# A nanobody on the helical face of a Fis family regulator

The surface this nanobody covers is mostly helical, with exposed nonpolar side chains, several charged residues and a short C-terminal tail. It belongs to a Fis family transcriptional regulator from Caballeronia sordidicola.

Target sequence: MSLQYHIALEALRLSRGYASAAQSLAEVMITVFFLVDAGYGEISREMFSATEVVIAECFEKGRGQNEWSLDVHGYEAFAALVNLHDQQLRRAPLTEILRAKDRLQAFMDGKKI

Starting nanobody: QVQLQESGGGLVQPGGSLRLSCIASGRTLLLDEMGWFRQVPGKERTFVSGIYLASGRTYYVNSVKGRFTISRDRAKNTVYLQMNSLKPEDTAVYYCAAKYILVPNPYWGQGTQVTVSS

Modelled complex:
Amino acid sequence: MSLQYHIALEALRLSRGYASAAQSLAEVMITVFFLVDAGYGEISREMFSATEVVIAECFEKGRGQNEWSLDVHGYEAFAALVNLHDQQLRRAPLTEILRAKDRLQAFMDGKKI
Amino acid sequence: QVQLQESGGGLVQPGGSLRLSCIASGRTLLLDEMGWFRQVPGKERTFVSGIYLASGRTYYVNSVKGRFTISRDRAKNTVYLQMNSLKPEDTAVYYCAAKYILVPNPYWGQGTQVTVSS
């Protein structure tokens, strides 16, 4: 169970979110992508692209206006994403979950390899 | 990792126009915003214009408003800076910048020289 992502999602829905909540959702989005790439779960290009747009707009609003929130549309998109991640955590071997987390950290560190 | 390739710089007379291009290649998913900075020798890099890639909202430093227009072509992963009514004080090396969601430091291109002189 990925409780931290469900908490971040609810904070953003209630307009009580912070940058850290939006950051958690961006991190889970990327982790879901890496685990799908590794063969765990499926996500359509349309759904993934929608979540990219949602989180990019959330960051734009948050950085510009210090207002960290999701509308109903964004909440529903990320709720589906977090539910997919819960399924990935039940099915993927620990080694693949750790590999996906390592890939996320490398991405966040700006590594060129 | 994104790679940024600028083009379109050159020598132009005051009042003239140039169009800069920046092509993003490599890993372009999750790019949040792109923009332009400029640098005069001996001074630090200063902001010129930016664009949020998802919404398309643009923003500018005051000294270029009304003269410069930033735009994007999402299909080509390209950002443009149309520079009109150029002045000698616009002379600088112009750098394309790109920032990913979650990555604190931007990635930079190599820069393109813009020179405005009679």
């Amino acid at each position: 169970m990925s409780l931290q992502y469900h908490i971040a999602l609810e904070a953003l829905r209630l307009s009580r979110g912070y940058a850290s909540a939006a950051q958690s959702l961006a991190e889970v989005m990327i982790t879901v992508f890496f685990l799908v790439d590794a063969g765990y779960g499926e996500i359509s290009r349309e759904m993934f692209s929608a979540t990219e747009v949602v989180i990019a707009e959330c960051f734009e609003k948050g950085r510009g206006q210090n207002e960290w929130s999701l509308d109903v549309h964004g909440y529903e998109a990320f709720a589906a994403l977090v539910n997919l991640h819960d399924q990935q955590l039940r099915r993927a071997p620990l080694t693949e979950i750790l590999r996906a987390k390592d890939r996320l950290q490398a991405f966040m560190d700006g590594k060129k390899i | 990792q994104v790679q940024l390739q600028e083009s379109g710089g050159g020598l132009v007379q005051p009042g003239g126009s140039l169009r800069l291009s920046c092509i993003a290649s490599g890993r372009t998913l999750l790019l949040d915003e792109m923009g332009w900075f400029r640098q005069v020798p001996g001074k630090e890099r200063t902001f010129v214009s930016g664009i949020y890639l998802a919404s398309g909202r643009t923003y500018y430093v005051n000294s270029v408003k009304g003269r410069f227009t930033i735009s994007r072509d999402r299909a080509k992963n390209t950002v443009y800076l149309q520079m009109n009514s150029l002045k000698p004080e616009d002379t600088a090396v112009y750098y394309c910048a790109a920032k990913y969601i979650l990555v604190p430091n931007p990635y930079w291109g190599q820069g393109t020289q813009v020179t405005v002189s009679s």

All structures and binding effects here are computed rather than measured, and may be mistaken. Numbering runs sequentially along each chain, without an antibody scheme.

The nanobody's CDR1 loop lies against target I30, E52 and F107, CDR2 meets target E60, and CDR3 stretches from target Q23 to the tail. Each design edits the nanobody's parent sequence, the best so far, and is compared with it.

## CDR2 and its neighbours near target E60

Q: What happens with E to Y at position 33, Y to R at 52 and S to N at 55?

A: Predicted affinity decreases, and the nanobody cannot be placed reliably. In the parent, E33 forms a salt bridge with target R63, while Y52 and S55 meet target E60. Removing an acid and adding arginine near target R63 may be unfavorable, though no edit is tested alone.

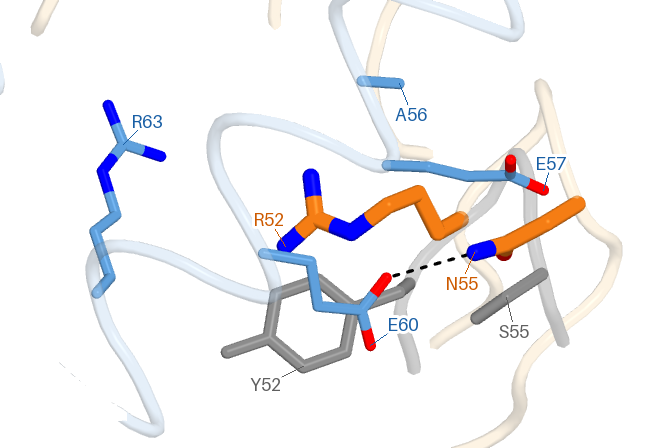
Edits Y to R at 52 and S to N at 55 near target E60 and R63, with old side chains gray, new ones orange and target residues blue. Each close-up shows one of several predicted models, with close polar atoms joined by dashes; the text goes by what most predictions agree on, which may be fewer bonds.

Q: How about Y to F at position 52 and L to W at 102?

A: This design is predicted to bind more weakly, with an uncertain placement. Position 52 loses only a hydroxyl. The larger change is in CDR3, where L102 nestles among target Q23, A26, E27 and M108, and tryptophan may be too bulky.

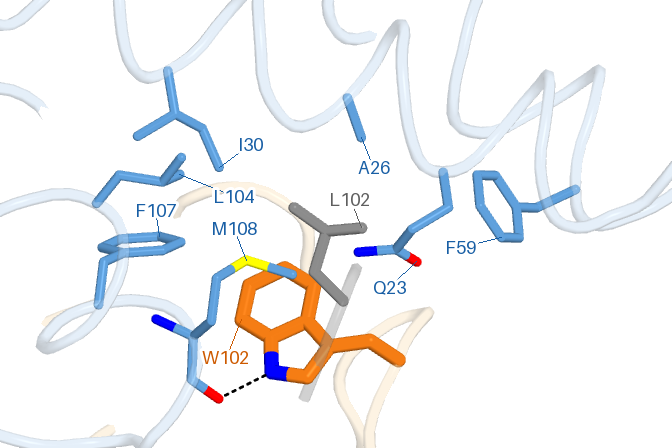
L to W at 102, with target Q23, A26 and M108.

Q: What about Y to N at position 52, S to N at 55 and Y to F at 100?

A: Predicted binding is essentially unchanged. N55 preserves the hydrogen bond to target E60, while N52 only grazes that residue and F100 drifts from target F107. Neither tyrosine appears indispensable.

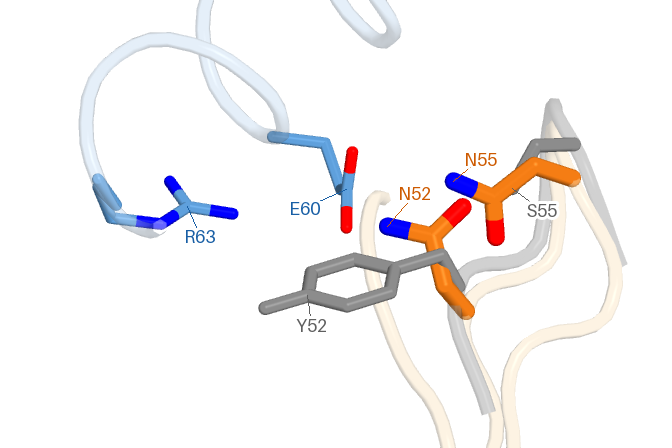
S to N at 55 and Y to N at 52, with target E60 and R63.

Q: What follows from Y to L at position 52 and Y to D at 100?

A: The result is a poorer predicted binder with no dependable placement. Aspartate puts a charge where Y100 met the nonpolar ring of target F107, and leucine offers target E60 no polar partner. Either could be costly.

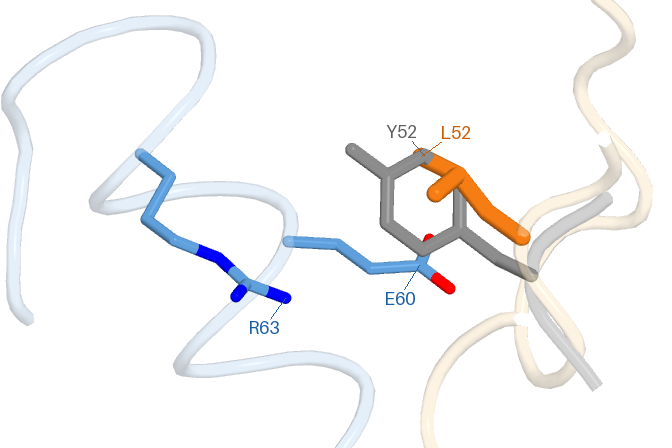
Y to L at 52, beside target E60 and R63.

## The nonpolar face and the tail

Q: What comes of L to F at position 29 and A to M at 54?

A: Predicted affinity stays about level. F29 keeps leucine's contact with target E52 and adds target F48. M54 rests against target E52 and A56, where alanine only skimmed the helix. The extra contact brings no evident gain.

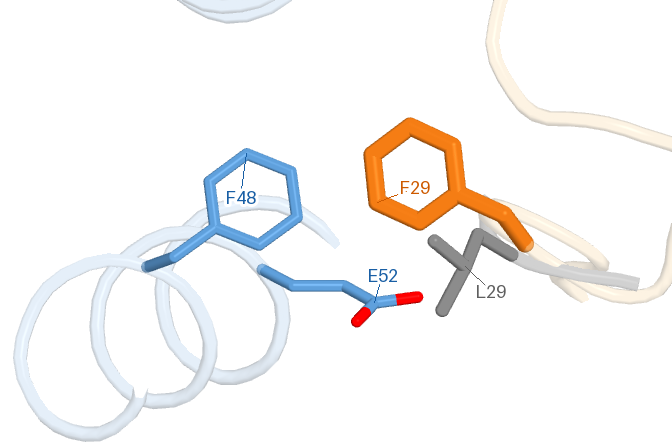
L to F at 29, with target F48 and E52.

Q: And L to E at position 30 with L to V at 102?

A: Predicted binding is reduced, and the complex becomes uncertain. L30 sat against target I30, E52 and F107, a greasy and partly acidic setting that probably disfavors glutamate. Valine may also be too short for the space L102 filled.

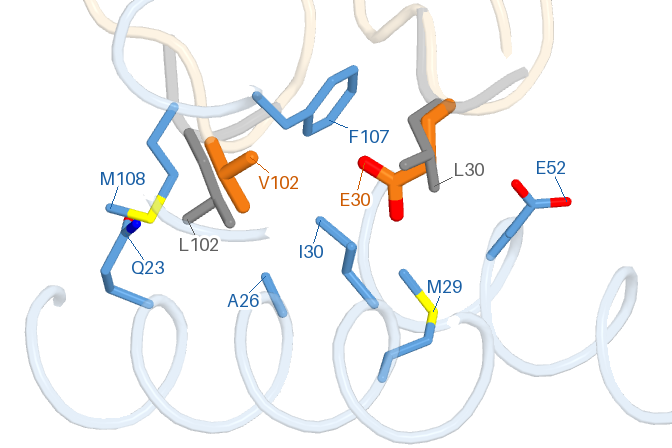
L to V at 102 and L to E at 30, with target A26, I30, E52 and M108.

Q: What does Y to F at position 107 do?

A: It makes little difference to predicted affinity. The nanobody's ring still touches target G110 but loses its hydrogen bond to that residue's backbone, and framework Q1 leaves target K112. These tail contacts seem to contribute little.

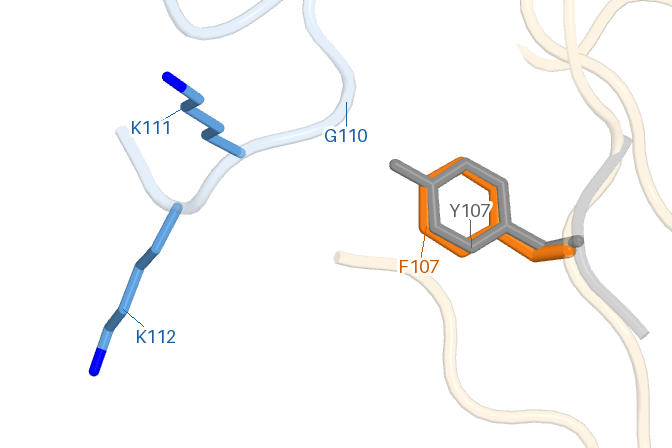
Y to F at 107, beside target G110, K111 and K112.

Q: How do R to H at position 57, L to Y at 102 and V to L at 103 fare?

A: Weaker binding is predicted, without a trustworthy structure. Histidine is unlikely to replace the R57 salt bridge to target E60. The other edits enlarge side chains beside target M108 and could crowd it, but these effects cannot be separated.

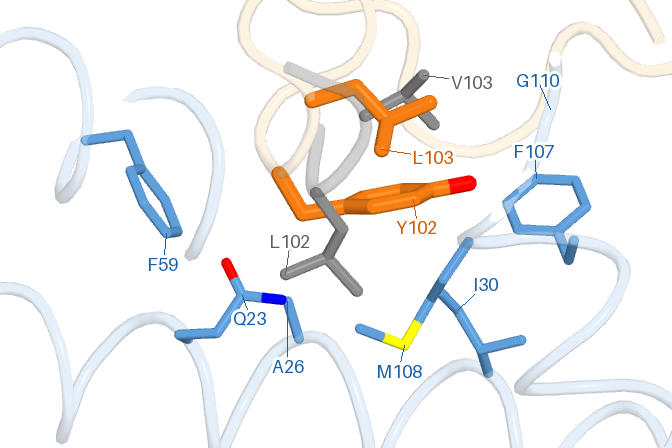
L to Y at 102 and V to L at 103, with target A26, F107 and M108.

Q: What about L to V at position 29 and L to S at 30?

A: Predicted binding is about the same. V29 trades target E52 for F33 and F48. S30 gives up leucine's nonpolar contacts but retains the hydrogen bond to target E52, which runs through the backbone and needs no particular side chain.

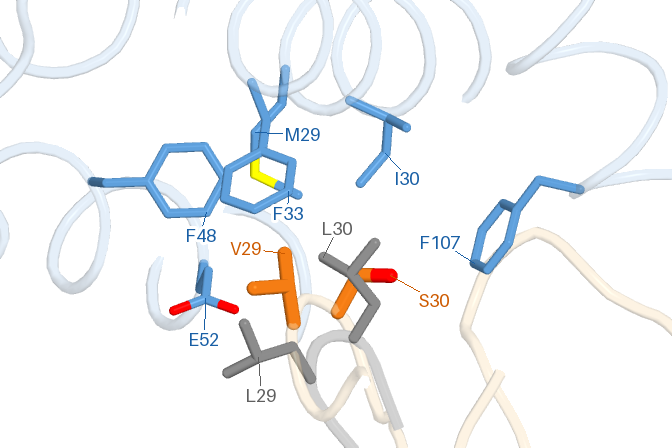
L to S at 30 and L to V at 29, with target F33, F48 and E52.

## CDR1 and CDR3 around target F107

Q: What happens with R to Y at position 27 and L to M at 29?

A: Predicted affinity increases, and this becomes the parent sequence. Where R27 touched target F107, Y27 also reaches F33, F34 and I113. M29 turns from target E52 toward I30, F33 and F48. An aromatic ring and a flexible nonpolar chain plausibly suit this phenylalanine-rich patch, though they share the credit.

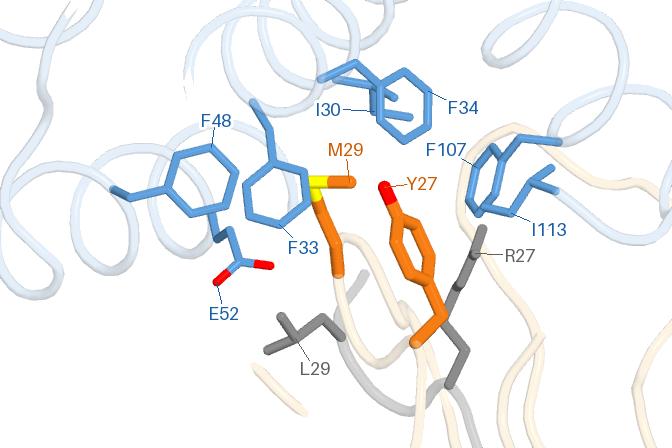
L to M at 29 and R to Y at 27, with target I30, F33, F34, F48 and F107.

Q: How about Y to P at position 100 and L to F at 102?

A: Predicted affinity decreases sharply, and no reliable arrangement emerges. Both original residues touch target F107 in this parent. Proline may distort CDR3, while phenylalanine may fit poorly in leucine's niche.

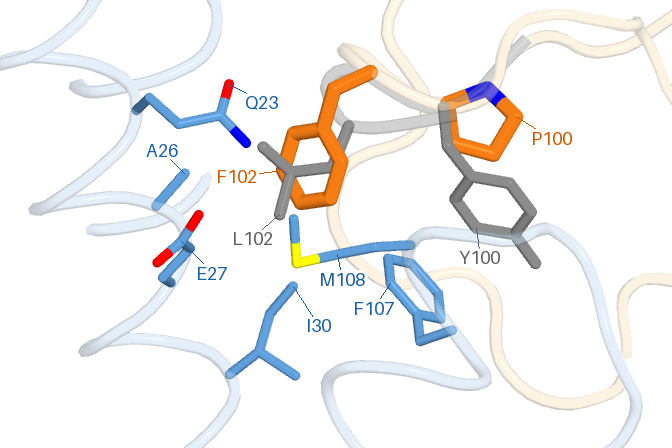
L to F at 102 and Y to P at 100, with target A26, F107 and M108.

Q: What does P to R at position 104 do?

A: Predicted binding is effectively unchanged. Proline only brushed target M108, and arginine finds no lasting partner, so the edit is not kept.

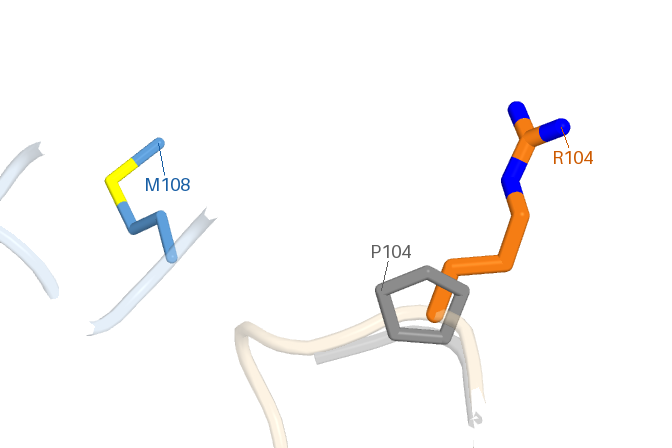
P to R at 104, near target M108.

Q: What if P to R at position 104 comes with A to V at 54 and Y to G at 100?

A: This design is predicted to bind much more tightly, and all three edits enter the parent sequence. V54 extends alanine's contact with target A56 to V53 and E57, suggesting a snug fit on the helix. G100 lets go of target F107, V103 loosens too, and the nanobody's M29 now reaches that ring. Glycine may let the loops resettle. R104 only brushes target M108 and was neutral alone, but the gain cannot be assigned to one edit.

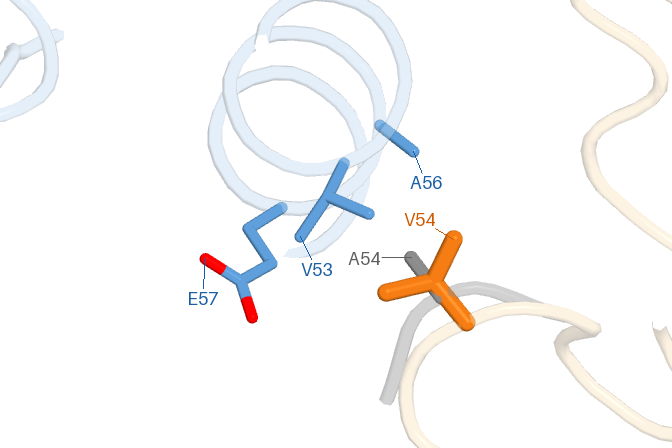
A to V at 54, with target V53, A56 and E57.

Q: What is the effect of M to V at position 29?

A: The design is a poorer predicted binder. Valine keeps target I30 and F48 but loses F33 and F107. Methionine's reach appears to matter in this parent, although valine was tolerated in an earlier setting.

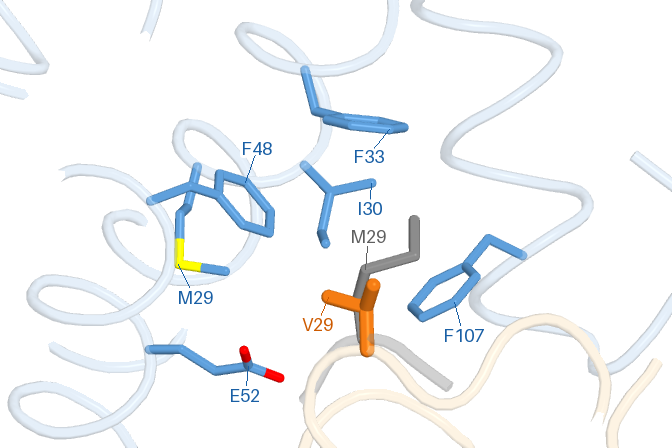
M to V at 29, with target I30, F33, F48 and F107.

## Side chains along the target helices

Q: What about L to F at position 30 and S to K at 55?

A: Predicted binding is greatly reduced, and the placement is doubtful. L30 fitted against target A26, M29, I30 and E52, where a rigid ring may clash. Lysine could in principle pair with target E60, but may not reproduce serine's short hydrogen bond.

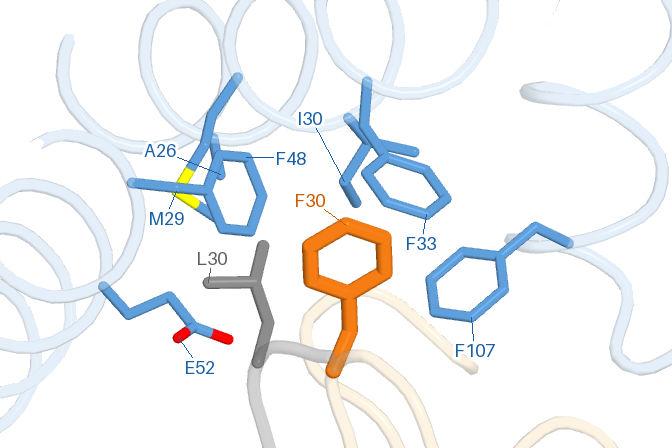
L to F at 30, with target A26, M29, I30 and E52.

Q: How does V to W at position 103 fare?

A: Predicted binding is improved, and the edit joins the parent sequence. Valine had only glancing contact here, whereas tryptophan's broad ring lies against target F107. The nanobody's M29 also gains target F34, and R104 forms a backbone-to-backbone hydrogen bond with target M108. Together these apparently outweigh the loss of the salt bridge from CDR1's D32 to target R63.

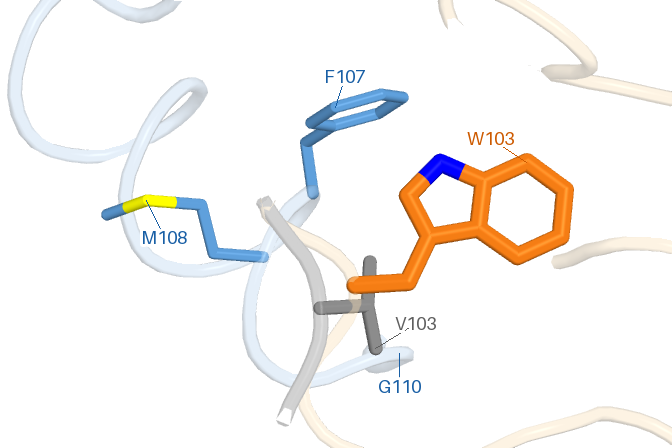
V to W at 103, with target F107, M108 and G110.

Q: What comes of V to I at position 54 and I to A at 101?

A: Predicted affinity decreases steeply. I54 touches the same target residues as valine, but A101 loses target I55 and A56, keeping only F59. That lost nonpolar packing is the likelier cause, and the return of the D32 salt bridge does not compensate.

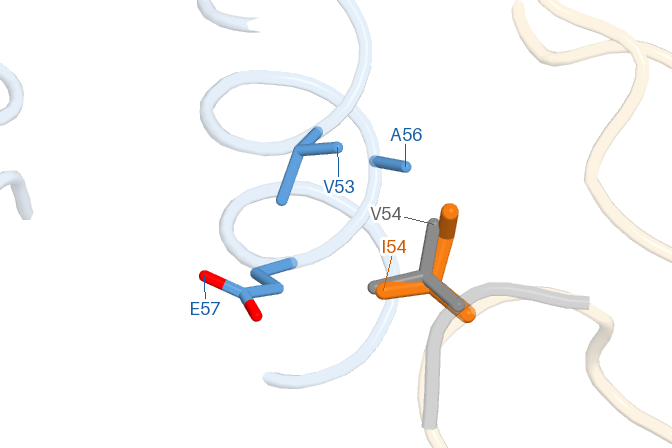
V to I at 54, with target V53, A56 and E57.

Q: And V to I at position 54 with S to G at 55 and R to P at 57?

A: This design is predicted to bind more weakly. Both the hydrogen bond and the salt bridge to target E60 disappear, Y52 shifts from that residue to target R63, and I54 loses target E57. Leaving the acid without partners is a plausible explanation.

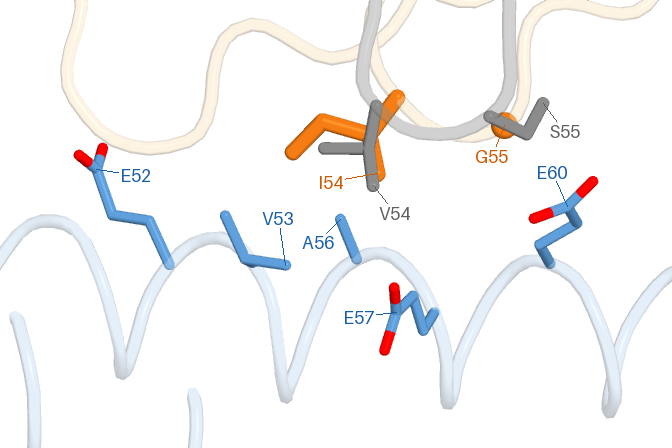
V to I at 54 and S to G at 55, with target V53, A56, E57 and E60.

## What this target wants

The best design carries Y27, M29, V54, G100, W103 and R104. It is a far better predicted binder than the start, with a confidently modelled interface.

Final nanobody: QVQLQESGGGLVQPGGSLRLSCIASGYTMLLDEMGWFRQVPGKERTFVSGIYLVSGRTYYVNSVKGRFTISRDRAKNTVYLQMNSLKPEDTAVYYCAAKGILWRNPYWGQGTQVTVSS

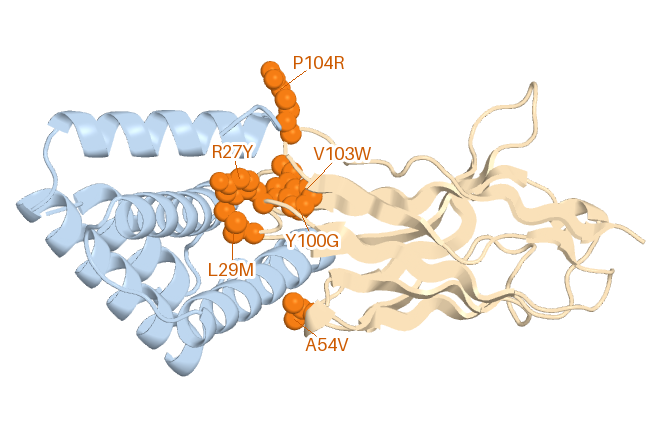
The final complex, with the target pale blue, the nanobody pale orange and side chains that differ from the start as orange spheres.

The predictions favor covering the target's phenylalanines F33, F34, F48 and F107 with an aromatic residue at nanobody position 27, a long nonpolar chain at 29 and tryptophan at 103. Single edits support the latter two. Along the neighbouring helix, they favor valine at 54 and isoleucine at 101 against target A56, with a hydrogen-bond donor at 55 and arginine at 57 for target E60.

Leucine is the safest choice at 102, since every design replacing it has lower predicted affinity, though each carries other edits too. On similarly mixed evidence, avoid glutamate or phenylalanine at 30 and aspartate or proline at 100, where glycine is accommodated. The hydrogen bond to target G110 and the D32 salt bridge to target R63 appear expendable.